# A nanobody against the Burkholderiales Pathogenicity locus protein

The site on this target, the Pathogenicity locus protein from Burkholderiales (possibly a single domain), posed a mixed chemical problem. Charged and polar side chains lay among hydrophobic ones and the exposed backbone of glycine-containing loops, so a binder had to cover nonpolar surface while satisfying nearby polar groups. All structures and outcomes here were computed, and none was measured experimentally.

Target sequence: MFSQKSPTTSSSEYTAAIEDLQRIPGVGPSIAQDLYEQGWRRVDELKGVDPQALYQRQCELQGGHVDRCRLYVARCAVYFAESPHPDPEKLKWWNWKHGH

Starting nanobody: QVQLQESGGGLVQPGGSLRLSCAASGLDFSRYYASWYRQAPGKERELVATTNINPSSIQYADSVKGRFTISRDNAKNTVSLQMNSLKPEDTAVYYCNLISLFRYDGGNYWGQGTQVTVSS

This is the structural model for those sequences.
Amino acid sequence: MFSQKSPTTSSSEYTAAIEDLQRIPGVGPSIAQDLYEQGWRRVDELKGVDPQALYQRQCELQGGHVDRCRLYVARCAVYFAESPHPDPEKLKWWNWKHGH
Amino acid sequence: QVQLQESGGGLVQPGGSLRLSCAASGLDFSRYYASWYRQAPGKERELVATTNINPSSIQYADSVKGRFTISRDNAKNTVSLQMNSLKPEDTAVYYCNLISLFRYDGGNYWGQGTQVTVSS
């Protein structure tokens, strides 16, 4: 029954994805791995994404307990993906605690 | 206008197999996480299997790993759950769930459920 699984990702494809995702402010190896497991491979795929949905997906995958700062990082991540010339203050993920 | 229709439930003996299917209409399936949840009598609803818009991103509850396989077909707007080596503990109502990841298309949709009963 496993014939329906997605193709095996090569190690070079994995490394490229993790490196690209780590370009996001506040995203280190652990958070990049989380995003990879959610199915994200490149920062530009986050354009148009609802940051609340990214946070909620992570809560679901971990069983419901995720530090609230991950929502702030998610808000910053989507802004970063959508902004070719980002405001340096908006790249500080902690400035996203009240949304925007 | 969004509709989810589960099918494939039924009564099966321990060790048997069932294939659940969820057909969606009124949305672009490729923009949703697709999941199967189940709820046994007197218990909370639990995540069984999930996949996102990238088909290589699949996760399973520990209790079903190796026995269940989730798959999706974005062209047909369907997500399926192949359930092998069924046990009485798998008895539950199974629900299809779609959650949009995008602001414009927002939504969290649930089917009405399909009963799976594993009993000798």

Numbering runs sequentially along each chain, without an antibody scheme. The starting nanobody's CDR1 Tyr33 and CDR2 residues 50–54 faced the target's Gln38–Trp40 and Arg57, while CDR3 residues 101–103 lay along the target's Gly48–Asp50. Each round changed the current lead and was compared with it.

## 1. Y33E/P55G/R103Y

Y33E/P55G/R103Y scored far below the starting design, and no reliable binding pose emerged. Tyr33 had hydrogen-bonded to the target's Gln38 backbone, and Arg103 had formed a salt bridge with its Glu82, which tyrosine cannot do. Pro55 had made no lasting contact. The individual effects could not be separated.

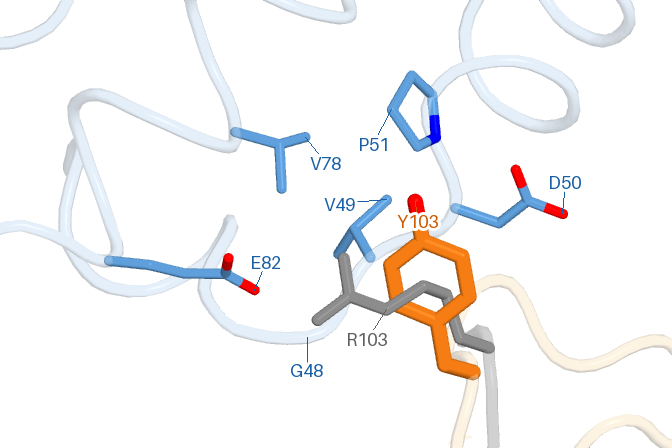
R103Y near the target's Gly48, Asp50 and Glu82, with the old side chain gray, the new one orange and target residues blue. Here and below, any dashes link polar atoms that lie close in one sampled model; the text goes by what most predictions agree on, which may be fewer bonds.

## 2. I99F/L101V/F102W

I99F/L101V/F102W, all in CDR3, gave a much better predicted binder and became the current lead. Ile99 had lacked steady contacts, whereas Phe99 rested against the target's Ala53, Gln56 and Arg57. Val101 kept its backbone hydrogen bond to the target's Asp50 and added contacts with Trp40 and Val49, and Trp102 also reached that tryptophan. Fuller coverage of this nonpolar patch probably explained the joint gain.

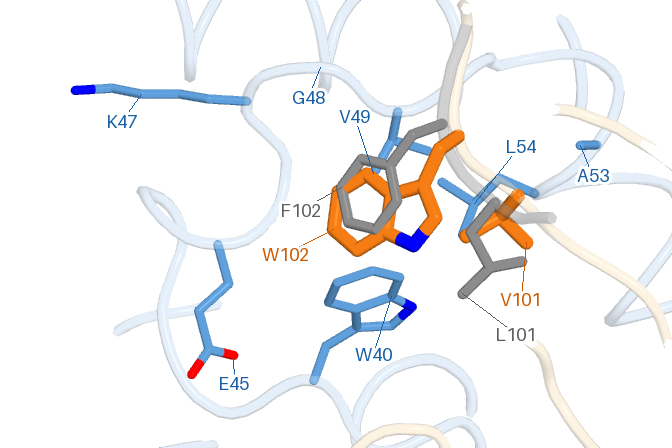
L101V and F102W beside the target's Trp40, Gly48, Val49 and Ala53.

## 3. N52D/F99L/V101I

N52D/F99L/V101I was predicted to weaken binding sharply. Asp52 lost asparagine's hydrogen bonds to the target's Glu37 backbone and Arg57; a carboxylate cannot donate to a backbone carbonyl. Leu99 reached only the target's Gln56, and Ile101 kept its backbone bond but lost valine's packing.

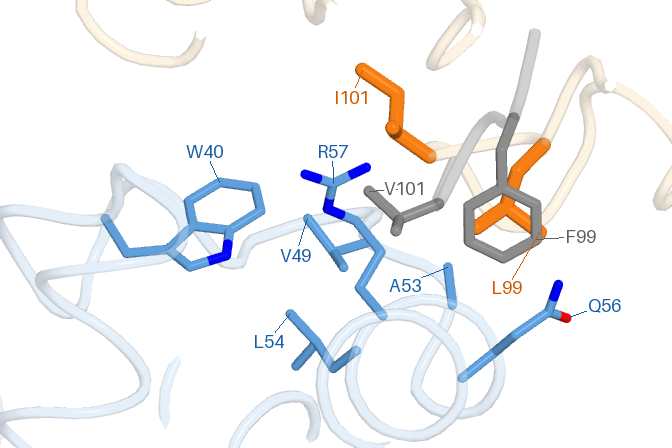
V101I and F99L near the target's Trp40, Ala53, Gln56 and Arg57.

## 4. N52L/V101L/W102F

With N52L/V101L/W102F, the design scored well below the lead. Leu52 still lay against the target's Gln38 and Gly39, but without hydrogen bonds. Leu101 traded the target's Val49 for Leu54, and the smaller Phe102 retained Val49 while losing Trp40 and Gly48.

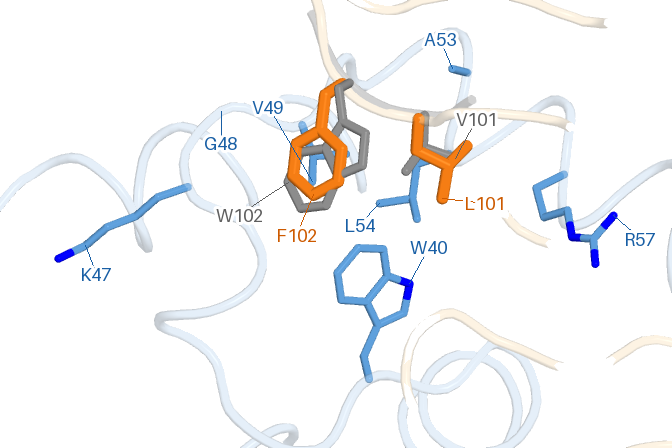
V101L and W102F with the target's Trp40, Val49 and Leu54.

## 5. Y33F/S35T/N54T

Y33F/S35T/N54T was expected to hurt binding. Without its hydroxyl, the ring at 33 stayed against the target's Arg57 but lost the bond to the Gln38 backbone. That was the only evident loss, since binder positions 35 and 54 merely grazed the target both before and after.

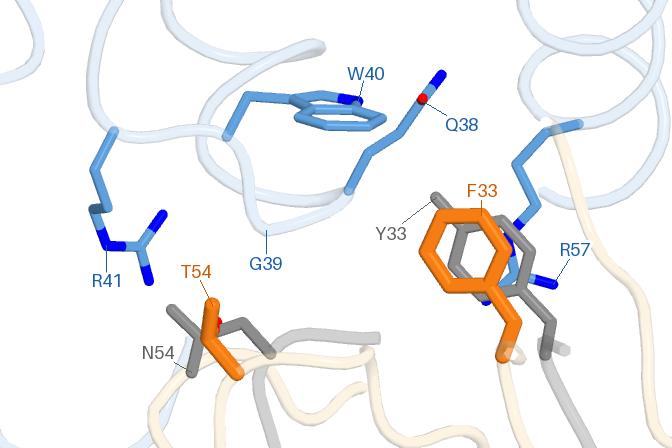
Y33F and N54T near the target's Gln38, Gly39, Arg41 and Arg57.

## 6. Y33F/N52L/F99W

Y33F/N52L/F99W made a far poorer predicted binder. Phe33 and Leu52 lacked the polar groups that had bonded to the target's Glu37–Gln38 backbone, and the bulkier Trp99 lost the target's Gln56. A new hydrogen bond from framework Tyr37 to the target's Arg57 apparently did not compensate.

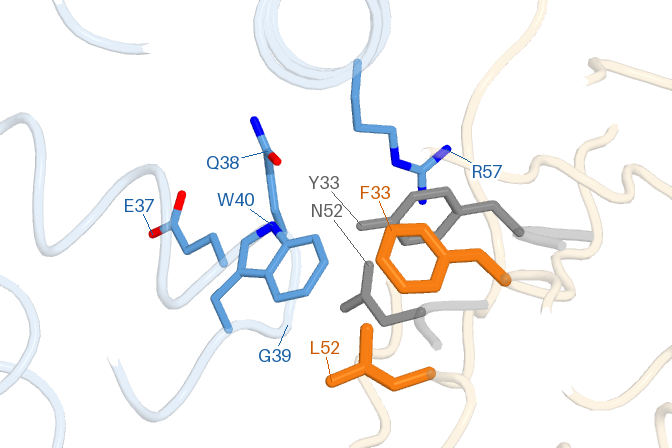
N52L and Y33F beside the target's Glu37, Gln38, Trp40 and Arg57.

## 7. I53F/S56G/G106P

I53F/S56G/G106P scored above the lead and replaced it. In CDR2, Phe53 met the target's Trp40, which Ile53 had not held steadily in the previous lead, so aromatic packing was a plausible cause. Gly56 only brushed the target and Pro106 made no steady contact, though either could have altered loop shape.

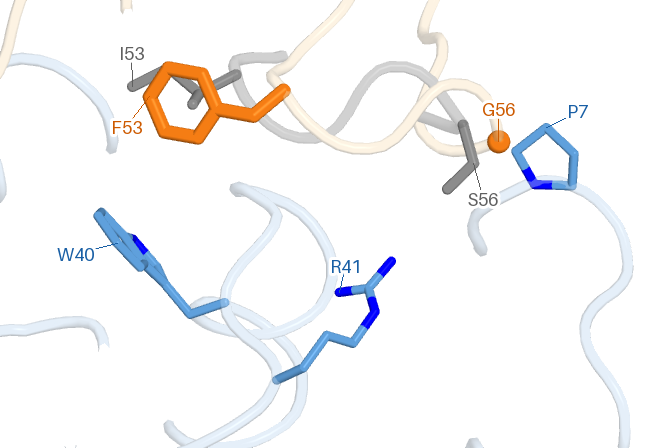
S56G and I53F with the target's Pro7, Trp40 and Arg41.

## 8. D28T/N52L/P55E

Binding was predicted to weaken with D28T/N52L/P55E. Binder positions 28 and 55 had no steady contacts in either form. Leu52 preserved the packing against the target's Gln38 and Gly39 but lost the bonds to the Glu37 and Gln38 backbone, suggesting that the amide offered more than bulk.

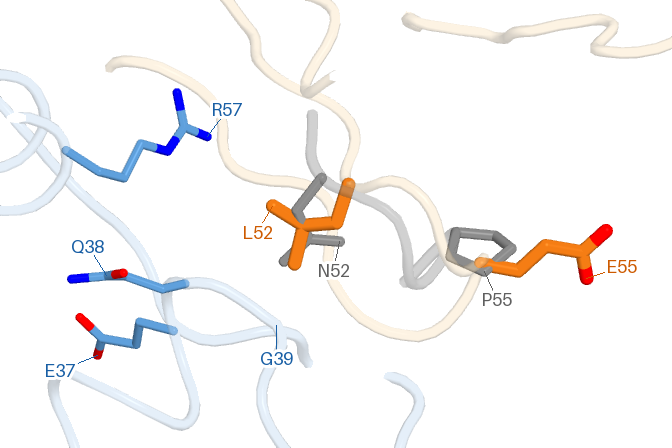
N52L and P55E, shown with the target's Glu37, Gln38, Gly39 and Arg57.

## 9. F53Y/V101F/R103L

F53Y/V101F/R103L scored far below the lead and could not be placed on the target with confidence. Phenylalanine may have crowded valine's place among the target's Trp40, Val49 and Ala53, and Leu103 had no charge to pair with its Glu82. The effect of the added hydroxyl at 53 remained unknown.

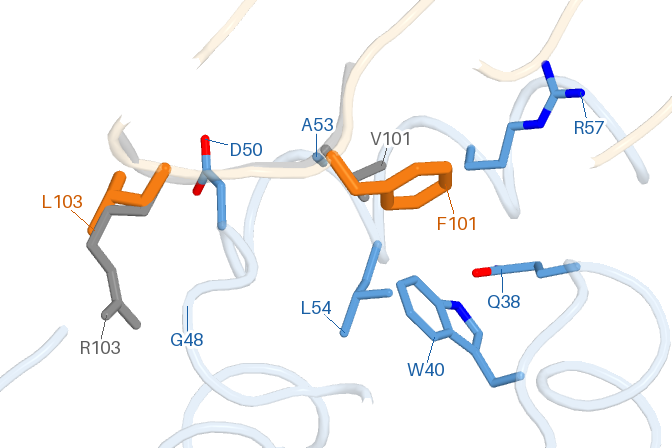
V101F and R103L near the target's Trp40, Gly48, Asp50 and Ala53.

## 10. G56S/V101L/W102F

G56S/V101L/W102F, which restored three starting residues, was expected to hurt binding considerably. Phe102 no longer reached the target's Trp40, Leu101 again exchanged Val49 for Leu54, and Ser56 stayed peripheral. The binder's Tyr33 and Asn52 also lost their packing against the target's Gln38, so the disturbance seemed to spread beyond CDR3.

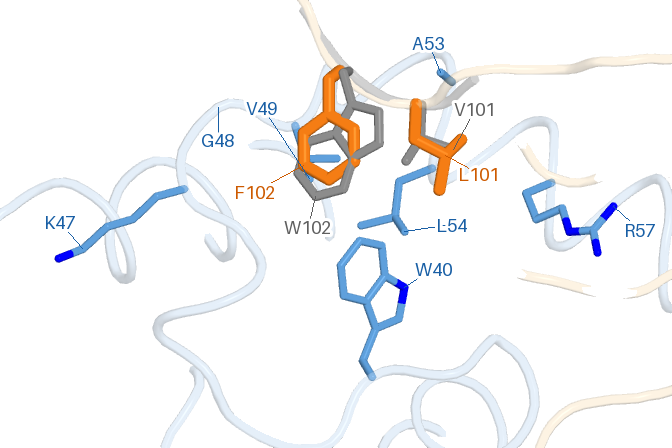
V101L and W102F beside the target's Trp40, Gly48, Val49 and Leu54.

## 11. D28T/I58A/Y104S

D28T/I58A/Y104S was a better predicted binder and was carried forward as the current lead. None of the replaced residues had made steady contact, and of the new ones only Ala58 skimmed the target, at Gln4. The binder's Ser57 even lost a hydrogen bond to the target's Arg41. The contacts did not explain the gain.

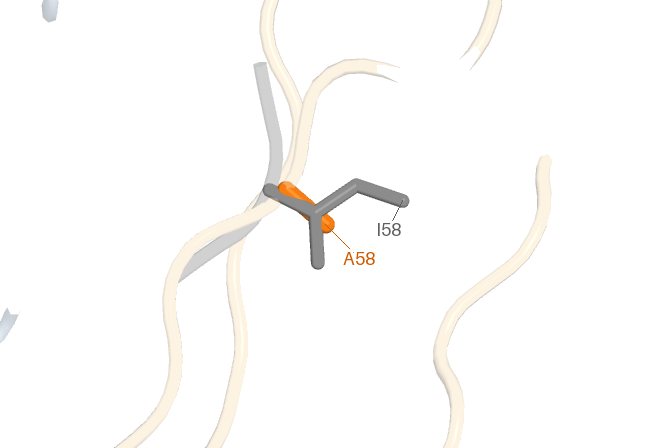
I58A, with no target residue close enough to be drawn.

## 12. Y33I/A58T/V101L

Y33I/A58T/V101L scored about level with the lead, which was retained. Ile33 kept the target's Arg57 but lost Gln38, Leu101 lost the target's Val49, and Thr58 remained marginal. New bonds from the binder's Asn52 and Asn54 to the target's Gln38–Gly39 backbone may have offset these losses. Neither Tyr33 nor Val101 therefore appeared indispensable.

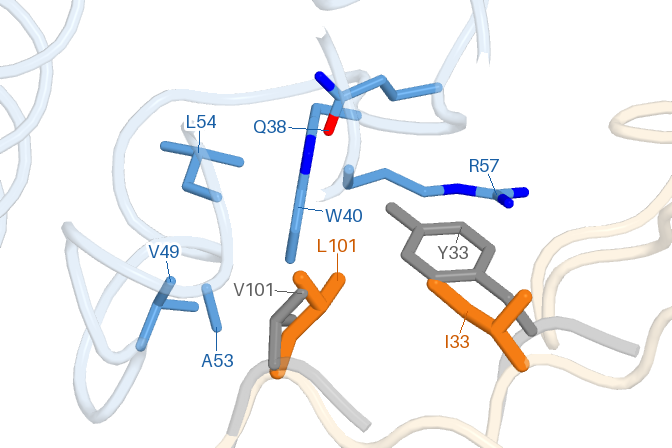
V101L and Y33I near the target's Gln38, Trp40, Val49 and Arg57.

## 13. N52F/F53D/F99W

A much poorer predicted binder came from N52F/F53D/F99W. Phe52 reached the target's Trp40 but gave up the bond to its Glu37 backbone. Asp53 lost the ring contact with Trp40, and Trp99 lost the target's Arg57. Moving the aromatic ring from 53 to 52 thus did not rescue this combination.

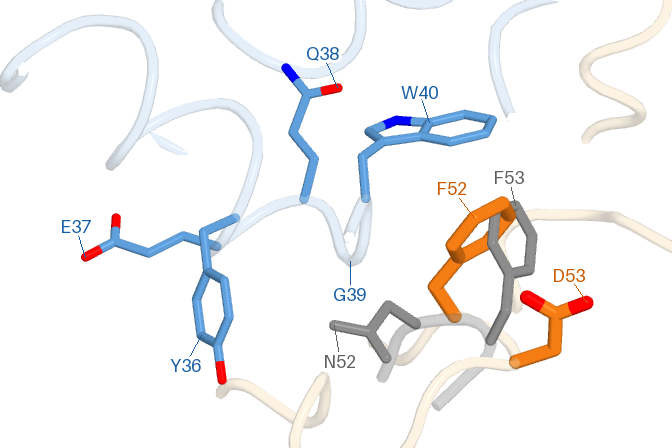
N52F and F53D with the target's Glu37, Gly39 and Trp40.

## 14. N52K/G56N/F99H

N52K/G56N/F99H was predicted to weaken binding greatly. Lys52 lay against the target's Glu37 without a salt bridge or asparagine's backbone bond. His99 gained a hydrogen bond to the target's Glu60 but lost Ala53 and Arg57, probably a poor exchange for nonpolar coverage. Asn56 found no steady partner.

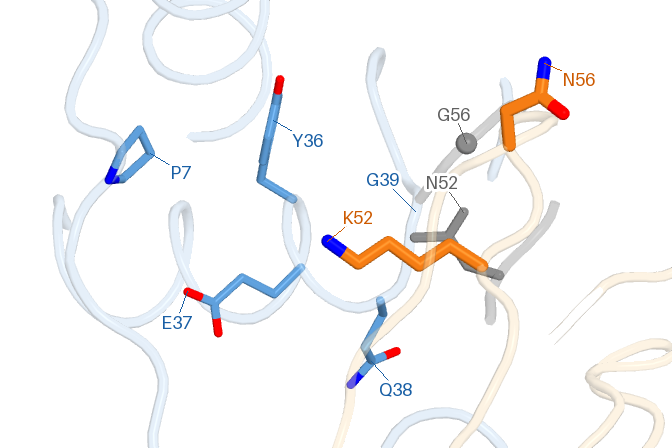
N52K and G56N near the target's Pro7, Glu37 and Gln38.

## 15. G56P/V101H/R103H

G56P/V101H/R103H scored far below the lead. Both histidines kept the backbone pairing with the target's Gly48 and Asp50, which suggested that this pairing alone was insufficient. The more polar His101 lost the target's Val49 and Ala53, and the shorter His103 lost the Glu82 salt bridge. Pro56 only grazed the target's Pro7.

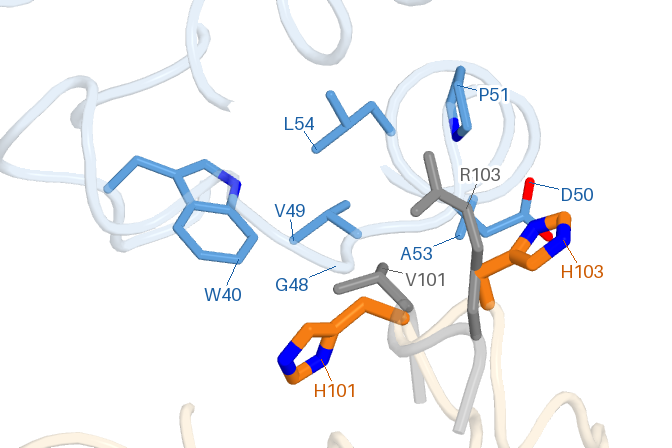
V101H and R103H beside the target's Trp40, Gly48, Val49 and Asp50.

## 16. Y33Q/N52S/S100V

Y33Q/N52S/S100V was expected to hurt binding badly. Gln33 bonded to the target's Arg57 but left Gln38, while Ser52, perhaps too short, lost the bond to the Glu37 backbone. Both of these holds on the target's backbone therefore went together. In CDR3, Val100 lost serine's faint contact with the target's Ala53.

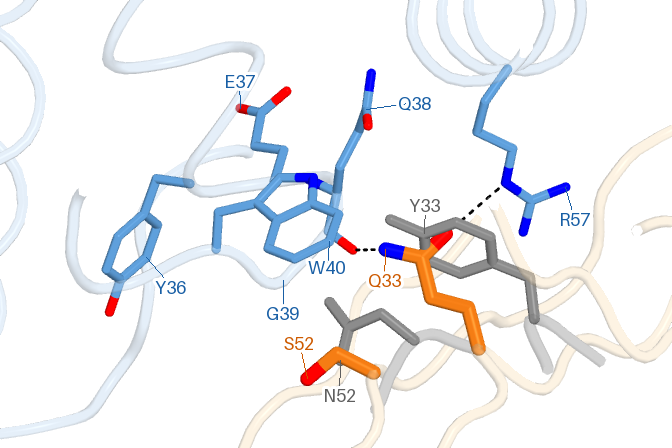
Y33Q and N52S with the target's Glu37, Gln38 and Arg57.

## 17. Q59Y/V101L/R103F

Q59Y/V101L/R103F was a far poorer predicted binder, with no dependable pose. Gln59 of CDR2 had bonded to the target's Glu37 backbone, and Arg103 had paired with its Glu82. Since V101L had been tolerated in round 12, replacing these polar side chains with rings seemed the likelier cause.

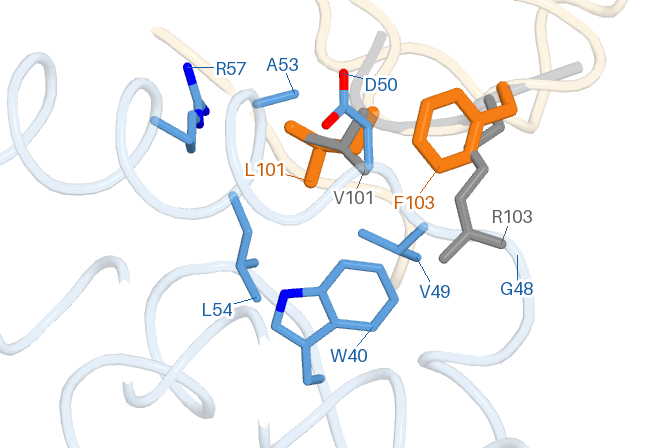
V101L and R103F near the target's Trp40, Gly48, Val49 and Asp50.

## 18. Y33I/F99I/W102F

After Y33I/F99I/W102F, the design scored below the lead, and its pose shifted. Ile99 lost all of phenylalanine's contacts, Phe102 lost the target's Trp40, and Ile33 lost its Gln38. The CDR2 backbone bonds gained in round 12 reappeared, so the reduced CDR3 packing probably made the difference.

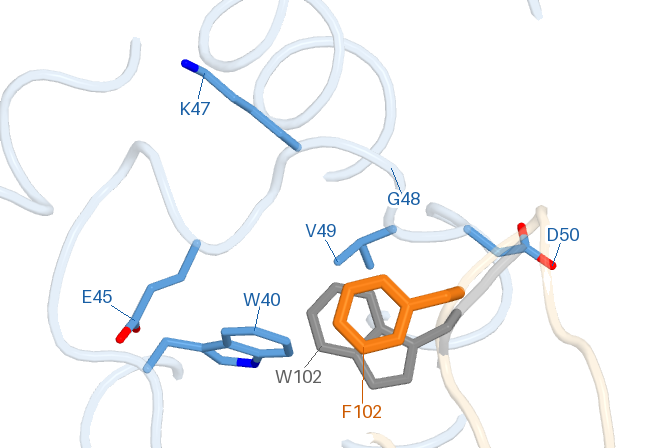
W102F beside the target's Trp40, Gly48 and Val49.

## 19. T50W/W102N/R103M

T50W/W102N/R103M was predicted to weaken binding substantially, and the nanobody moved on the target. Trp50 exchanged threonine's hydrogen bond to the target's Arg57 for contacts with Phe2, Gln38, Gly39 and Leu61. Meanwhile, Asn102 lost the indole's packing, and neutral Met103 kept its backbone bond but lost the salt bridge to the target's Glu82.

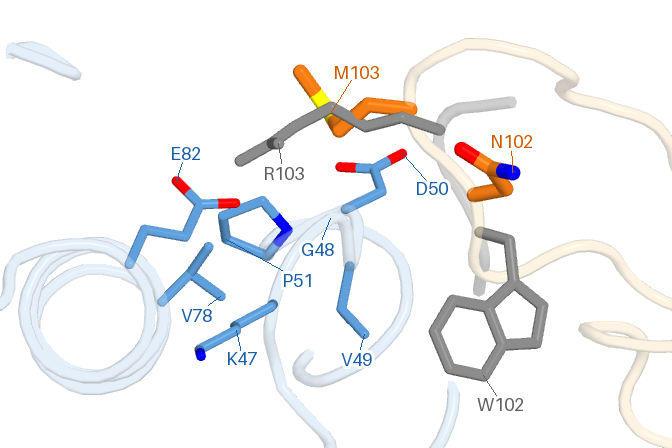
R103M and W102N near the target's Gly48, Val49, Asp50 and Glu82.

## Final design

The best design was the lead from round 11, combining I99F/L101V/F102W, I53F/S56G/G106P and D28T/I58A/Y104S. It scored far above the start, with a confidently predicted interface.

Final nanobody: QVQLQESGGGLVQPGGSLRLSCAASGLTFSRYYASWYRQAPGKERELVATTNFNPGSAQYADSVKGRFTISRDNAKNTVSLQMNSLKPEDTAVYYCNLFSVWRSDPGNYWGQGTQVTVSS

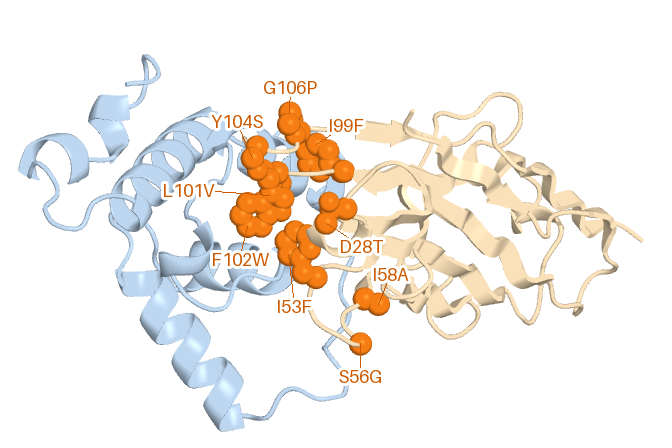
The final complex, with the target pale blue, the binder pale orange and side chains that differ from the start as orange spheres.

## What this target wants from a binder

The predictions favored CDR3 backbone pairing with the target's Gly48 and Asp50, supported by nonpolar packing. That meant phenylalanine at binder position 99 against the target's Ala53, Gln56 and Arg57, with tryptophan at 102 and phenylalanine at 53 against its Trp40. Position 101 suited a compact aliphatic residue, valine or sometimes leucine.

The preferred polar anchors were the binder's Arg103, paired with the target's Glu82, and Asn52, bonded to its Glu37 backbone. Every design that replaced either scored lower. The binder's Tyr33, Thr50 and Gln59 added hydrogen bonds, although the loss of Tyr33 was tolerated once, when CDR2 formed new ones.

Because changes always came in groups, these preferences were inferences. The predictions argued against removing the charge at 103 or the amide at 52, replacing Phe99, shrinking Trp102, or putting a ring at 101.